Scientist: The target is bacterial inosine-5'-monophosphate dehydrogenase.

Target sequence: MNVTIEELMVHQVMTATPHQTSEHVRSVLSEHSGSCIPIVDTDGEPVGIVSATDFLDDHPAGTPVSQFMTQKVYTVPQYADPSLAARIMRKHKIHHVVVTHEKKVVGIISSFDLLKLVEEHRFVMKNAPDTPKSRNK

Starting minibinder sequence: SEEEERERREIRERLREVARELGISEEEYRKIIKNIEEFVMGDVGLFRLILRIAESLLASGNRKAVEKLLDLFADD

Predicted structure:
Amino acid sequence: MNVTIEELMVHQVMTATPHQTSEHVRSVLSEHSGSCIPIVDTDGEPVGIVSATDFLDDHPAGTPVSQFMTQKVYTVPQYADPSLAARIMRKHKIHHVVVTHEKKVVGIISSFDLLKLVEEHRFVMKNAPDTPKSRNK
Amino acid sequence: SEEEERERREIRERLREVARELGISEEEYRKIIKNIEEFVMGDVGLFRLILRIAESLLASGNRKAVEKLLDLFADD
């Protein structure tokens, strides 16, 4: 079995809820030097995403993040092949994809995380070569 | 900038040489490089990182790892 997204993703992803305030989410972004924060509902399922660019406009400190978050969240399952994340990133022009397991947010993966696959992949290919994936149109 | 465009052209040419060494056709290379450029979205640093990894792995003789790196970008 090849490396999966779960092996590359950031496991300790910081999340927020829709009712948490702009001030709270801004401080989380600042403290963790993160590029984005998934917004999750009470079941842990993604309902939005916020990045540093969302704070280029001023939001009063008490504004719920749900009022300005991006509601379209692109996700991949944690055991999927990393190429799925790469495809989503290039097709939708984003650098981070939210990772899910059983609909819940379990991590986040970046363009840089995908490139780490290559360094670790050489160890996997050395030990247990499989039939290469076909490149059909 | 003009300097960044020159660097992008150099990176493309060096990635072409990597693909040629692996026996990848020009048609396949053109698809892969287009997808890489879409992936990096103009970030020359990220483009340069991909090249550095590809050349480093090729220099160490790990052809399968270079093939896998490029394979991330082979499908539409």

Colleague: All structures and binding effects here are computed estimates that only experiments could confirm.

Scientist: What does Phe39Glu do in the binder's second helix?

Colleague: Predicted affinity falls sharply. Phe39 rests against the target's Ala86, Met89, Ser111 and Leu114, whereas the glutamate variant cannot be placed reliably. This largely nonpolar patch probably suits an aromatic ring much better than a charge that must shed its water.

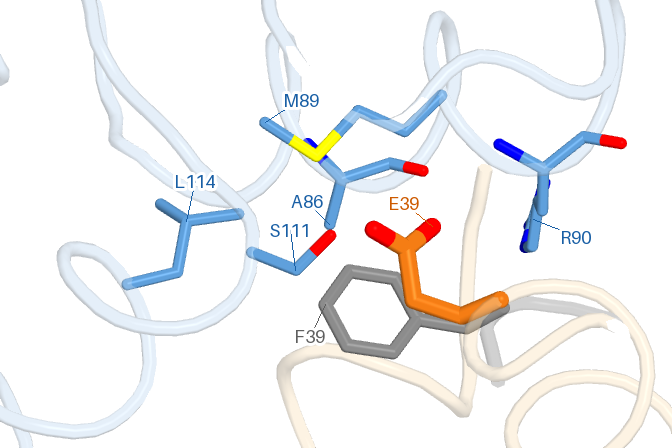
Phe39Glu is laid onto the earlier pose, with the old side chain gray, the new one orange, and target Ala86, Met89, Arg90, Ser111 and Leu114 blue. The close-ups each come from a single predicted structure, whose polar contacts are dashed; some don't hold up in repeat predictions, and the text doesn't count them.

Scientist: And Ile32Arg, in the same helix?

Colleague: The prediction is about level, so we keep the starting design. Neither residue holds a contact with the target. The binder shifts, bringing its Lys68 against target Met1, while its Leu46 leaves target Leu115 and its Asp75 loses its bonds to target Arg87 and Arg90.

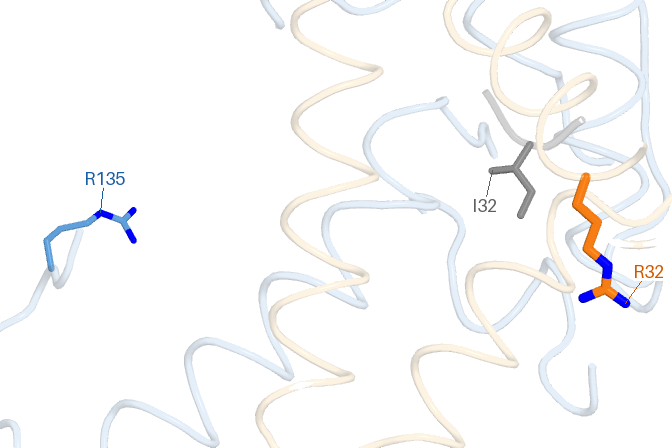
Ile32Arg is shown with target Arg135.

Scientist: What about Lys64Met, in the fourth helix?

Colleague: Predicted affinity hardly moves. Neither lysine nor methionine engages the target steadily here, which may be why removing the charge matters so little.

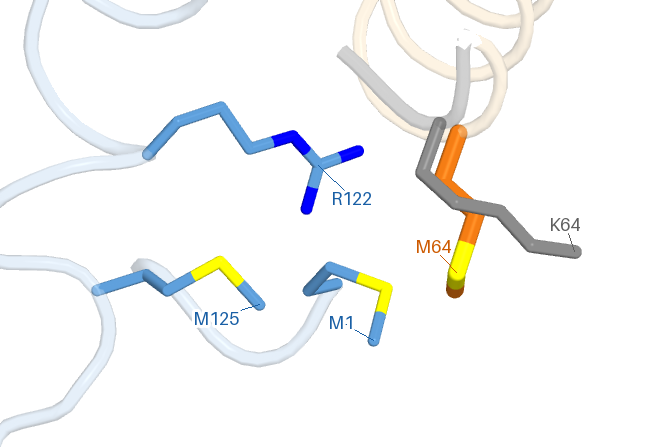
Lys64Met is shown with target Met1, Arg122 and Met125.

Scientist: How does Lys64Phe fare?

Colleague: By the model, it is about as likely to bind as the starting design. The ring finds no lasting partner on the target either, and Lys64 stays.

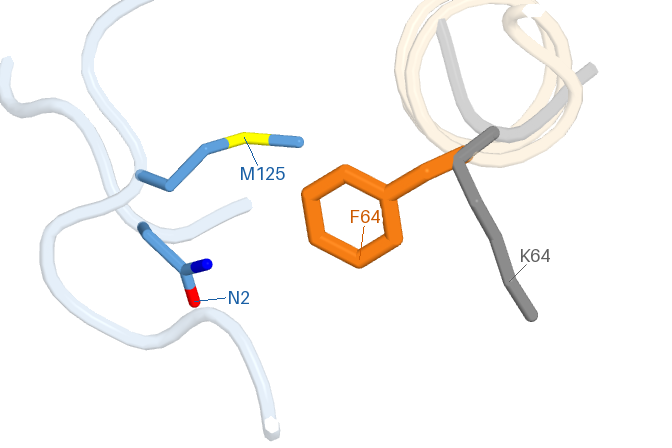
Lys64Phe appears with target Asn2 and Met125.

Scientist: What happens with Glu38Lys, in the second helix?

Colleague: It comes out behind in the prediction. Glu38 lies against target Arg90, and with lysine the binder's placement becomes uncertain. A positive charge beside that arginine plausibly repels it.

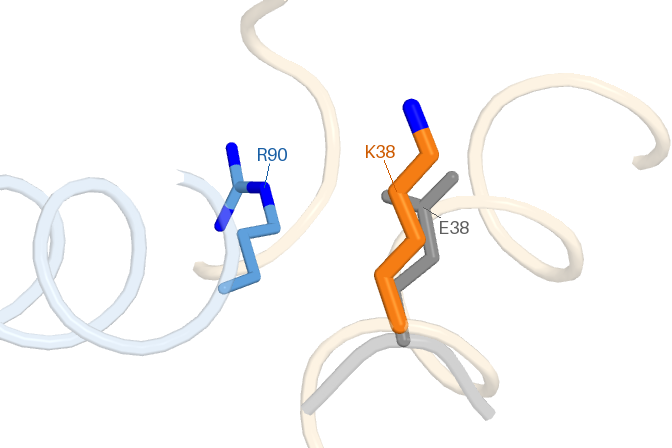
Glu38Lys is shown with target Arg90.

Scientist: And Ala74Gly, in the loop at the binder's tail?

Colleague: That variant is inferior by the score and has no dependable bound arrangement. Ala74 has no regular partner on the target, so contacts don't explain the loss, though glycine might loosen the end of the neighboring helix.

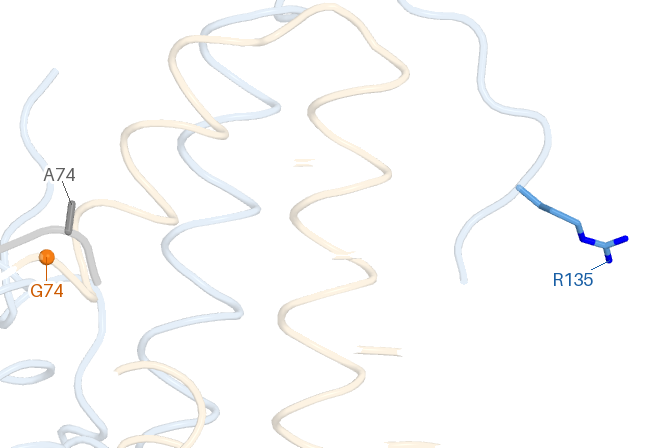
Ala74Gly appears with target Arg135.

Scientist: What does Leu49Glu do in the third helix?

Colleague: Predicted affinity rises, making this the best design so far. The contacts don't account for it: leucine lies against the target's Phe112 and Leu115, while glutamate sits near target Glu119, where like charges should repel. Glu49 is carried forward.

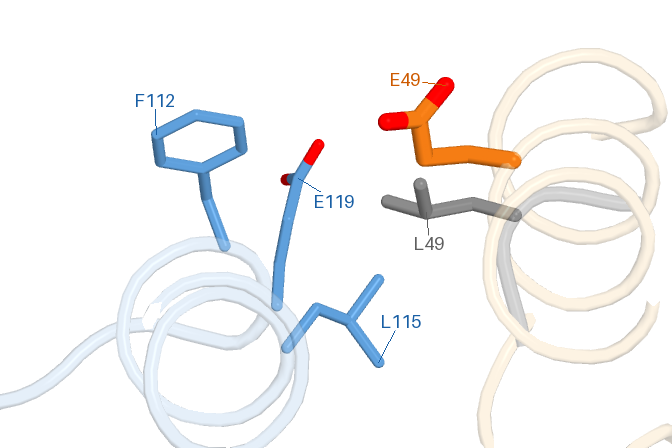
Leu49Glu is shown with target Phe112, Leu115 and Glu119.

Scientist: On that background, what about Lys68Leu in the fourth helix?

Colleague: The model makes it less likely to bind. Lysine only brushes the target's Met1 and Asn2, while leucine settles against target Phe123. Adding a hydrophobic contact is evidently not enough, and Lys68 stays.

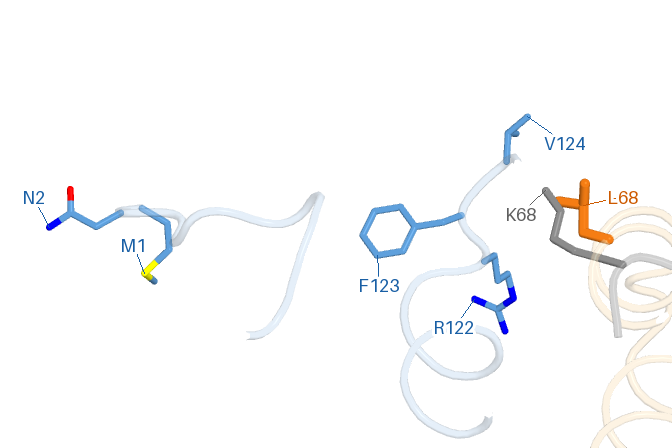
Lys68Leu appears with target Met1, Asn2, Arg122, Phe123 and Val124.

Scientist: And Ala65Glu, a turn earlier?

Colleague: It lands far behind in the prediction. Ala65 makes no consistent target contact, yet glutamate leaves the binder without a convincing position. A larger, charged side chain may be hard to accommodate here, but no lost contact at this position shows that.

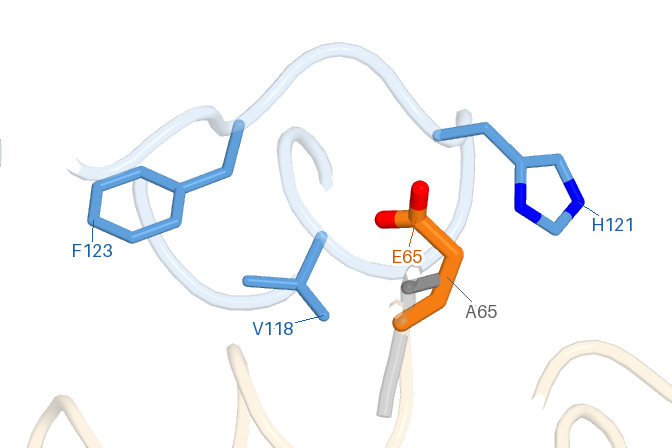
Ala65Glu is shown with target Val118, His121 and Phe123.

Scientist: Back in the tail, how does Ala74Arg do?

Colleague: It roughly ties by the score and is not kept. Unlike alanine, arginine grazes the target's Arg87 and Arg90, and binder Leu72 gains a backbone hydrogen bond to Arg90. Tolerating arginine but not glycine fits the idea that backbone flexibility matters here.

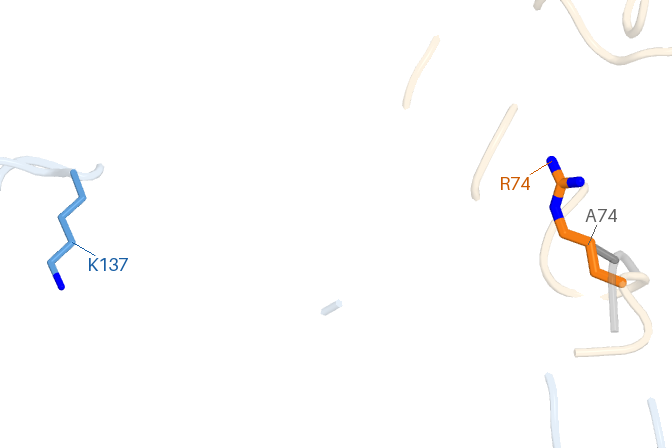
Ala74Arg appears with target Lys137.

Scientist: What about Phe73Glu, at the end of the fourth helix?

Colleague: Predicted affinity falls steeply, and no reliable complex emerges. Phe73 only skims the target's Ala86 and Arg90, which hardly explains so large a loss. The ring may instead support the binder's own core, a job glutamate would do poorly.

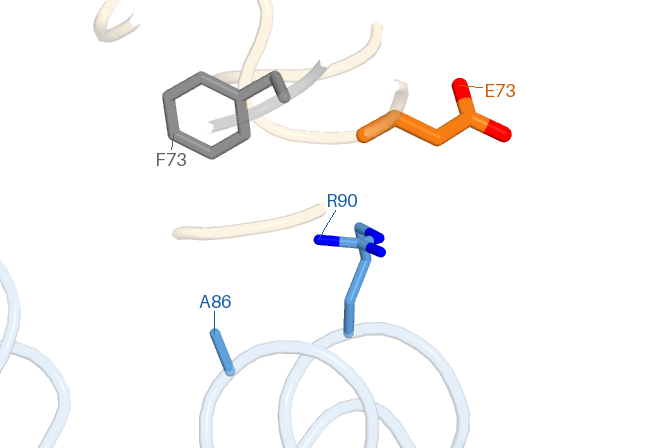
Phe73Glu is shown with target Ala86 and Arg90.

Scientist: Suppose Phe39His and Val40Ala, in the second helix, come together with Phe73Lys.

Colleague: That variant is far less likely to bind, by the model, and its docking is unresolved. It replaces the ring on the target's Ala86, Met89, Ser111 and Leu114 with a more polar one. It also alters two light contacts, Val40's with target His95 and Phe73's with target Ala86 and Arg90. Lost hydrophobic packing is a plausible cause, but no single substitution can be blamed.

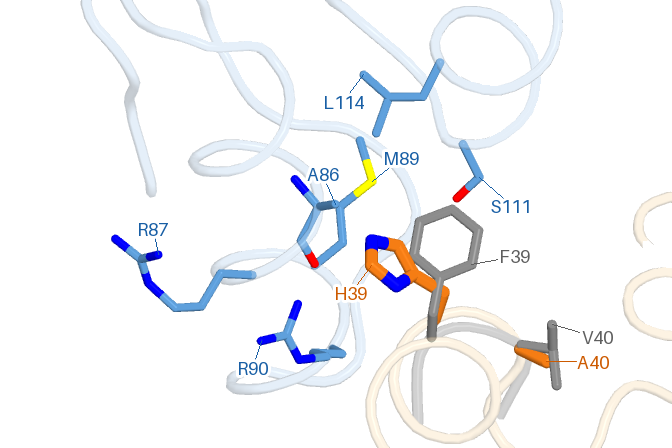
Phe39His and Val40Ala are laid onto the earlier pose with target Ala86, Arg87, Met89, Arg90, Ser111 and Leu114.

Scientist: What about Gly45Ala and Leu57His, in the third helix, with Asp75Gly in the tail?

Colleague: Predicted affinity rises greatly, and all three enter the best design so far. Just before this change, neither Gly45 nor Leu57 has a stable target contact. Now Ala45 brushes target Phe112, and His57 hydrogen-bonds to the backbone of target Val118 while lying against Glu120. Gly75 merely grazes target Arg90, to which Asp75 makes a backbone hydrogen bond.

The binder also shifts. Its Asp76 takes up a backbone hydrogen bond to Arg90, and its Lys68 meets the target's Leu117 and Val118. Target Glu119 loses its like-charge encounter with binder Glu49, along with its salt bridge to Arg52 and its contact with Ile53. Histidine's hydrogen bond and reduced repulsion could both help, but the credit cannot be divided among the substitutions.

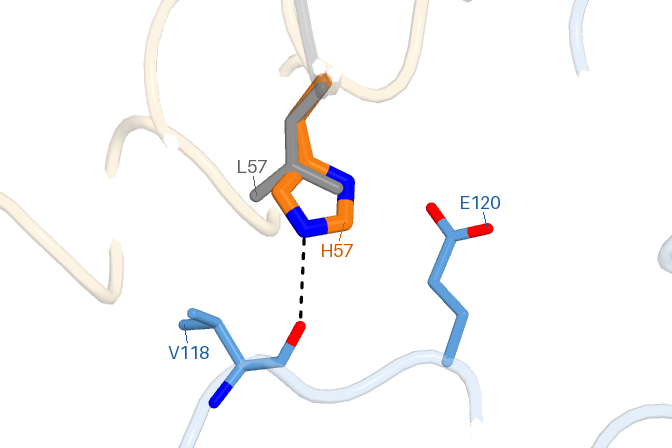
Leu57His is shown with target Val118 and Glu120, with the old binder laid onto the new pose.

Scientist: How does Lys68Leu behave in this setting?

Colleague: It is far inferior by the score. Leucine trades lysine's contacts with target Leu117 and Val118 for target Met1, which binder Leu72 also meets. Binder His57 leaves target Glu120, and target Glu119 again bridges to binder Arg52 and sits near binder Glu49. With leucine behind in both settings, lysine's long, flexible chain or its charge seems the better fit.

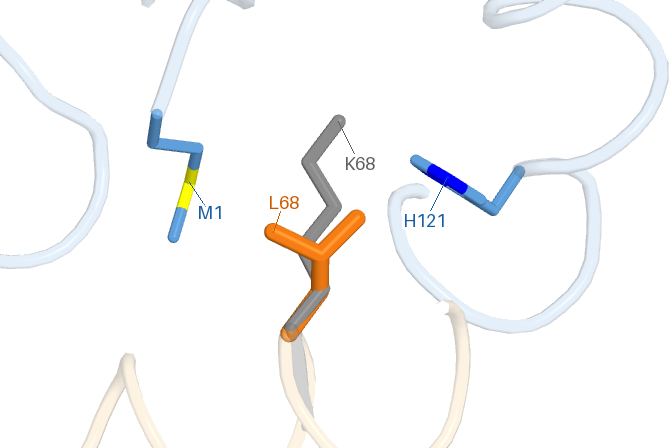
Lys68Leu is shown with target Met1 and His121, with the old binder laid onto the new pose.

Scientist: And Phe39Met?

Colleague: The prediction puts it far behind. Methionine keeps target Met89 and gains contact with Arg90 and a backbone hydrogen bond to His95, but gives up Ala86, Ser111 and Leu114. As the binder moves, its Asn35, Ile50 and Leu72 lose their packing against target Arg90, Leu115 and Pro82, respectively, although its Arg52 and Ile53 gain contacts around target Glu119. Since glutamate and methionine both lose, this patch probably needs the ring's shape as well as its nonpolar character.

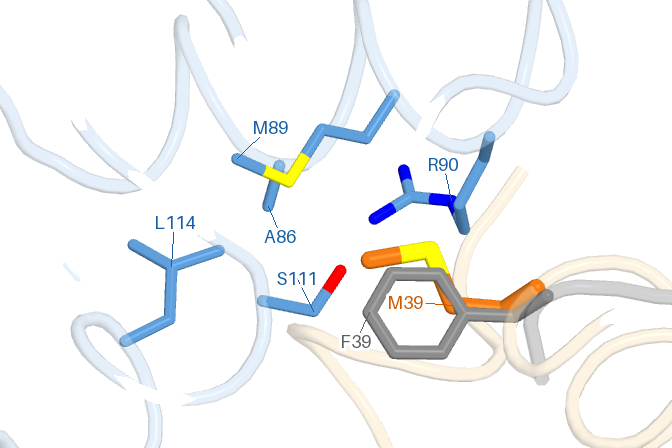
Phe39Met is shown with target Ala86, Met89, Arg90, Ser111 and Leu114, with the old binder laid onto the new pose.

Scientist: What comes of combining Met41Ser, in the loop after the second helix, with Leu46Phe in the third and Leu72Ile in the fourth?

Colleague: Binding becomes much less likely, by the model, with no trustworthy placement. Beforehand, Met41 lies along the target's Lys93, Ile94 and His95, Leu46 meets its Ser111 and Phe112, and Leu72 covers its Pro82, Ser83 and Leu117. Serine is shorter, phenylalanine bulkier and isoleucine differently branched, so any of them might spoil the fit.

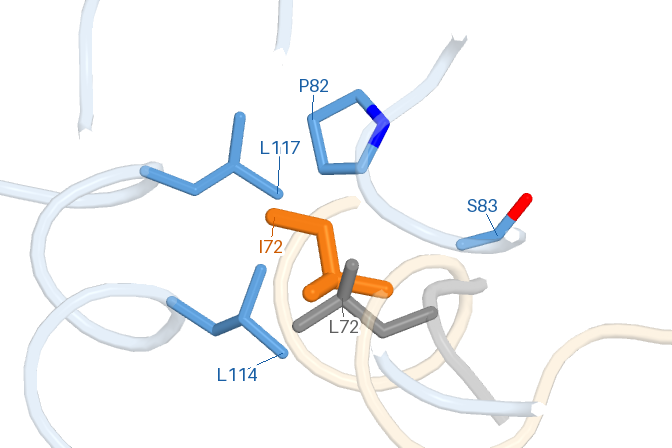
Leu72Ile is laid onto the earlier pose with target Pro82, Ser83, Leu114 and Leu117.

Scientist: What does Ile53Leu do in the third helix?

Colleague: It comes out ahead in the prediction and becomes the best design so far. Isoleucine touches target Leu115, while leucine reaches Val118 too. Elsewhere, binder Arg52 gains a salt bridge with target Glu120, and binder His57 and Ala65 meet target Phe123. Moving the branch farther from the backbone may let the side chain fit this hydrophobic helix face more closely.

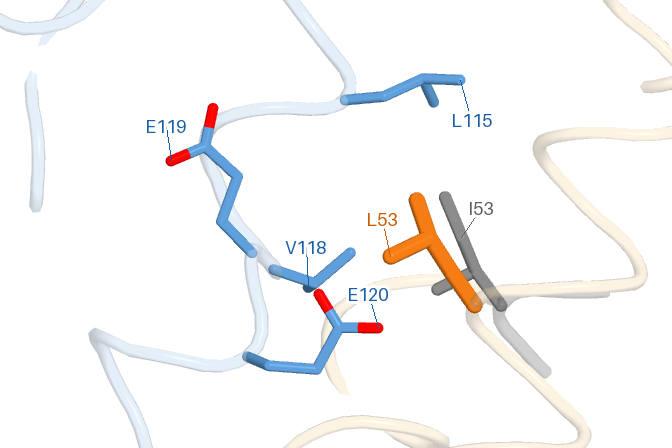
Ile53Leu appears with target Leu115, Val118, Glu119 and Glu120.

Scientist: And Glu21Arg, in the first helix, together with Met41Glu and Leu46Met?

Colleague: Predicted affinity falls a long way. Position 21 has no steady partner either way. Glu41 keeps target Lys93 and hydrogen-bonds to His95, but loses methionine's packing against Ile94 and His95. Met46 adds target Leu115 to Ser111 and Phe112. Binder Asn62 gains contact with target Met125, while binder Asn35 loses its hydrogen bond to target Arg90. Lost nonpolar contact at position 41 could be responsible, though no variant isolates it.

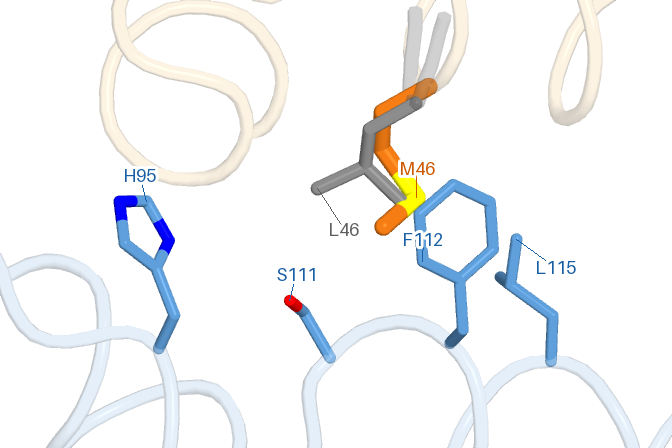
Leu46Met is shown with target His95, Ser111, Phe112 and Leu115.

Scientist: Which design is best overall?

Colleague: The one carrying Gly45Ala, Leu49Glu, Ile53Leu, Leu57His and Asp75Gly. It is far superior to the start by the score, and its interface is predicted with confidence.

Final sequence: SEEEERERREIRERLREVARELGISEEEYRKIIKNIEEFVMGDVALFREILRLAESHLASGNRKAVEKLLDLFAGD

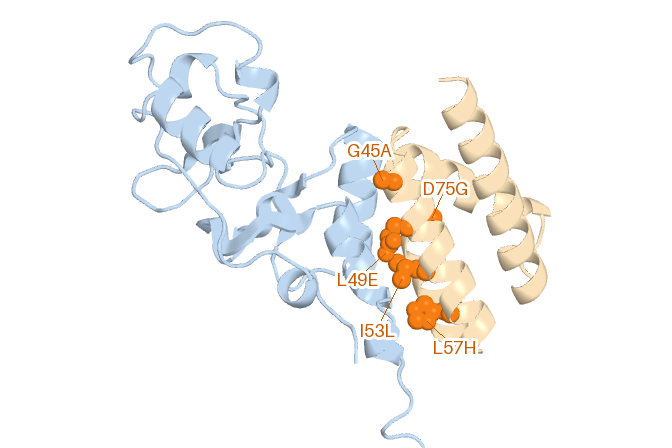
The final complex shows the target in pale blue and the binder in pale orange, with side chains that differ from the start as orange spheres.

Scientist: So what does this target want from a binder?

Colleague: The predictions favor a hydrophobic center, with phenylalanine at binder position 39 against target Ala86, Met89, Ser111 and Leu114, and leucine at 53 across target Leu115 and Val118. The binder's Met41, Leu46, Ile50, Leu69 and Leu72 extend that surface, though none is varied alone.

Around it, the favored design uses polar side chains. Binder Asn35 and Glu38 meet target Arg90, Arg52 pairs with target Glu120, and His57 bonds to the backbone of target Val118. Binder Glu49 ends up against target Phe112 and Leu115, while a small Ala65 and a long Lys68 meet target Phe123.

Binder positions 32 and 64 tolerate the substitutions tried. The predictions argue against glutamate at 39, 65 or 73, methionine at 39, lysine at 38, leucine at 68 and glycine at 74.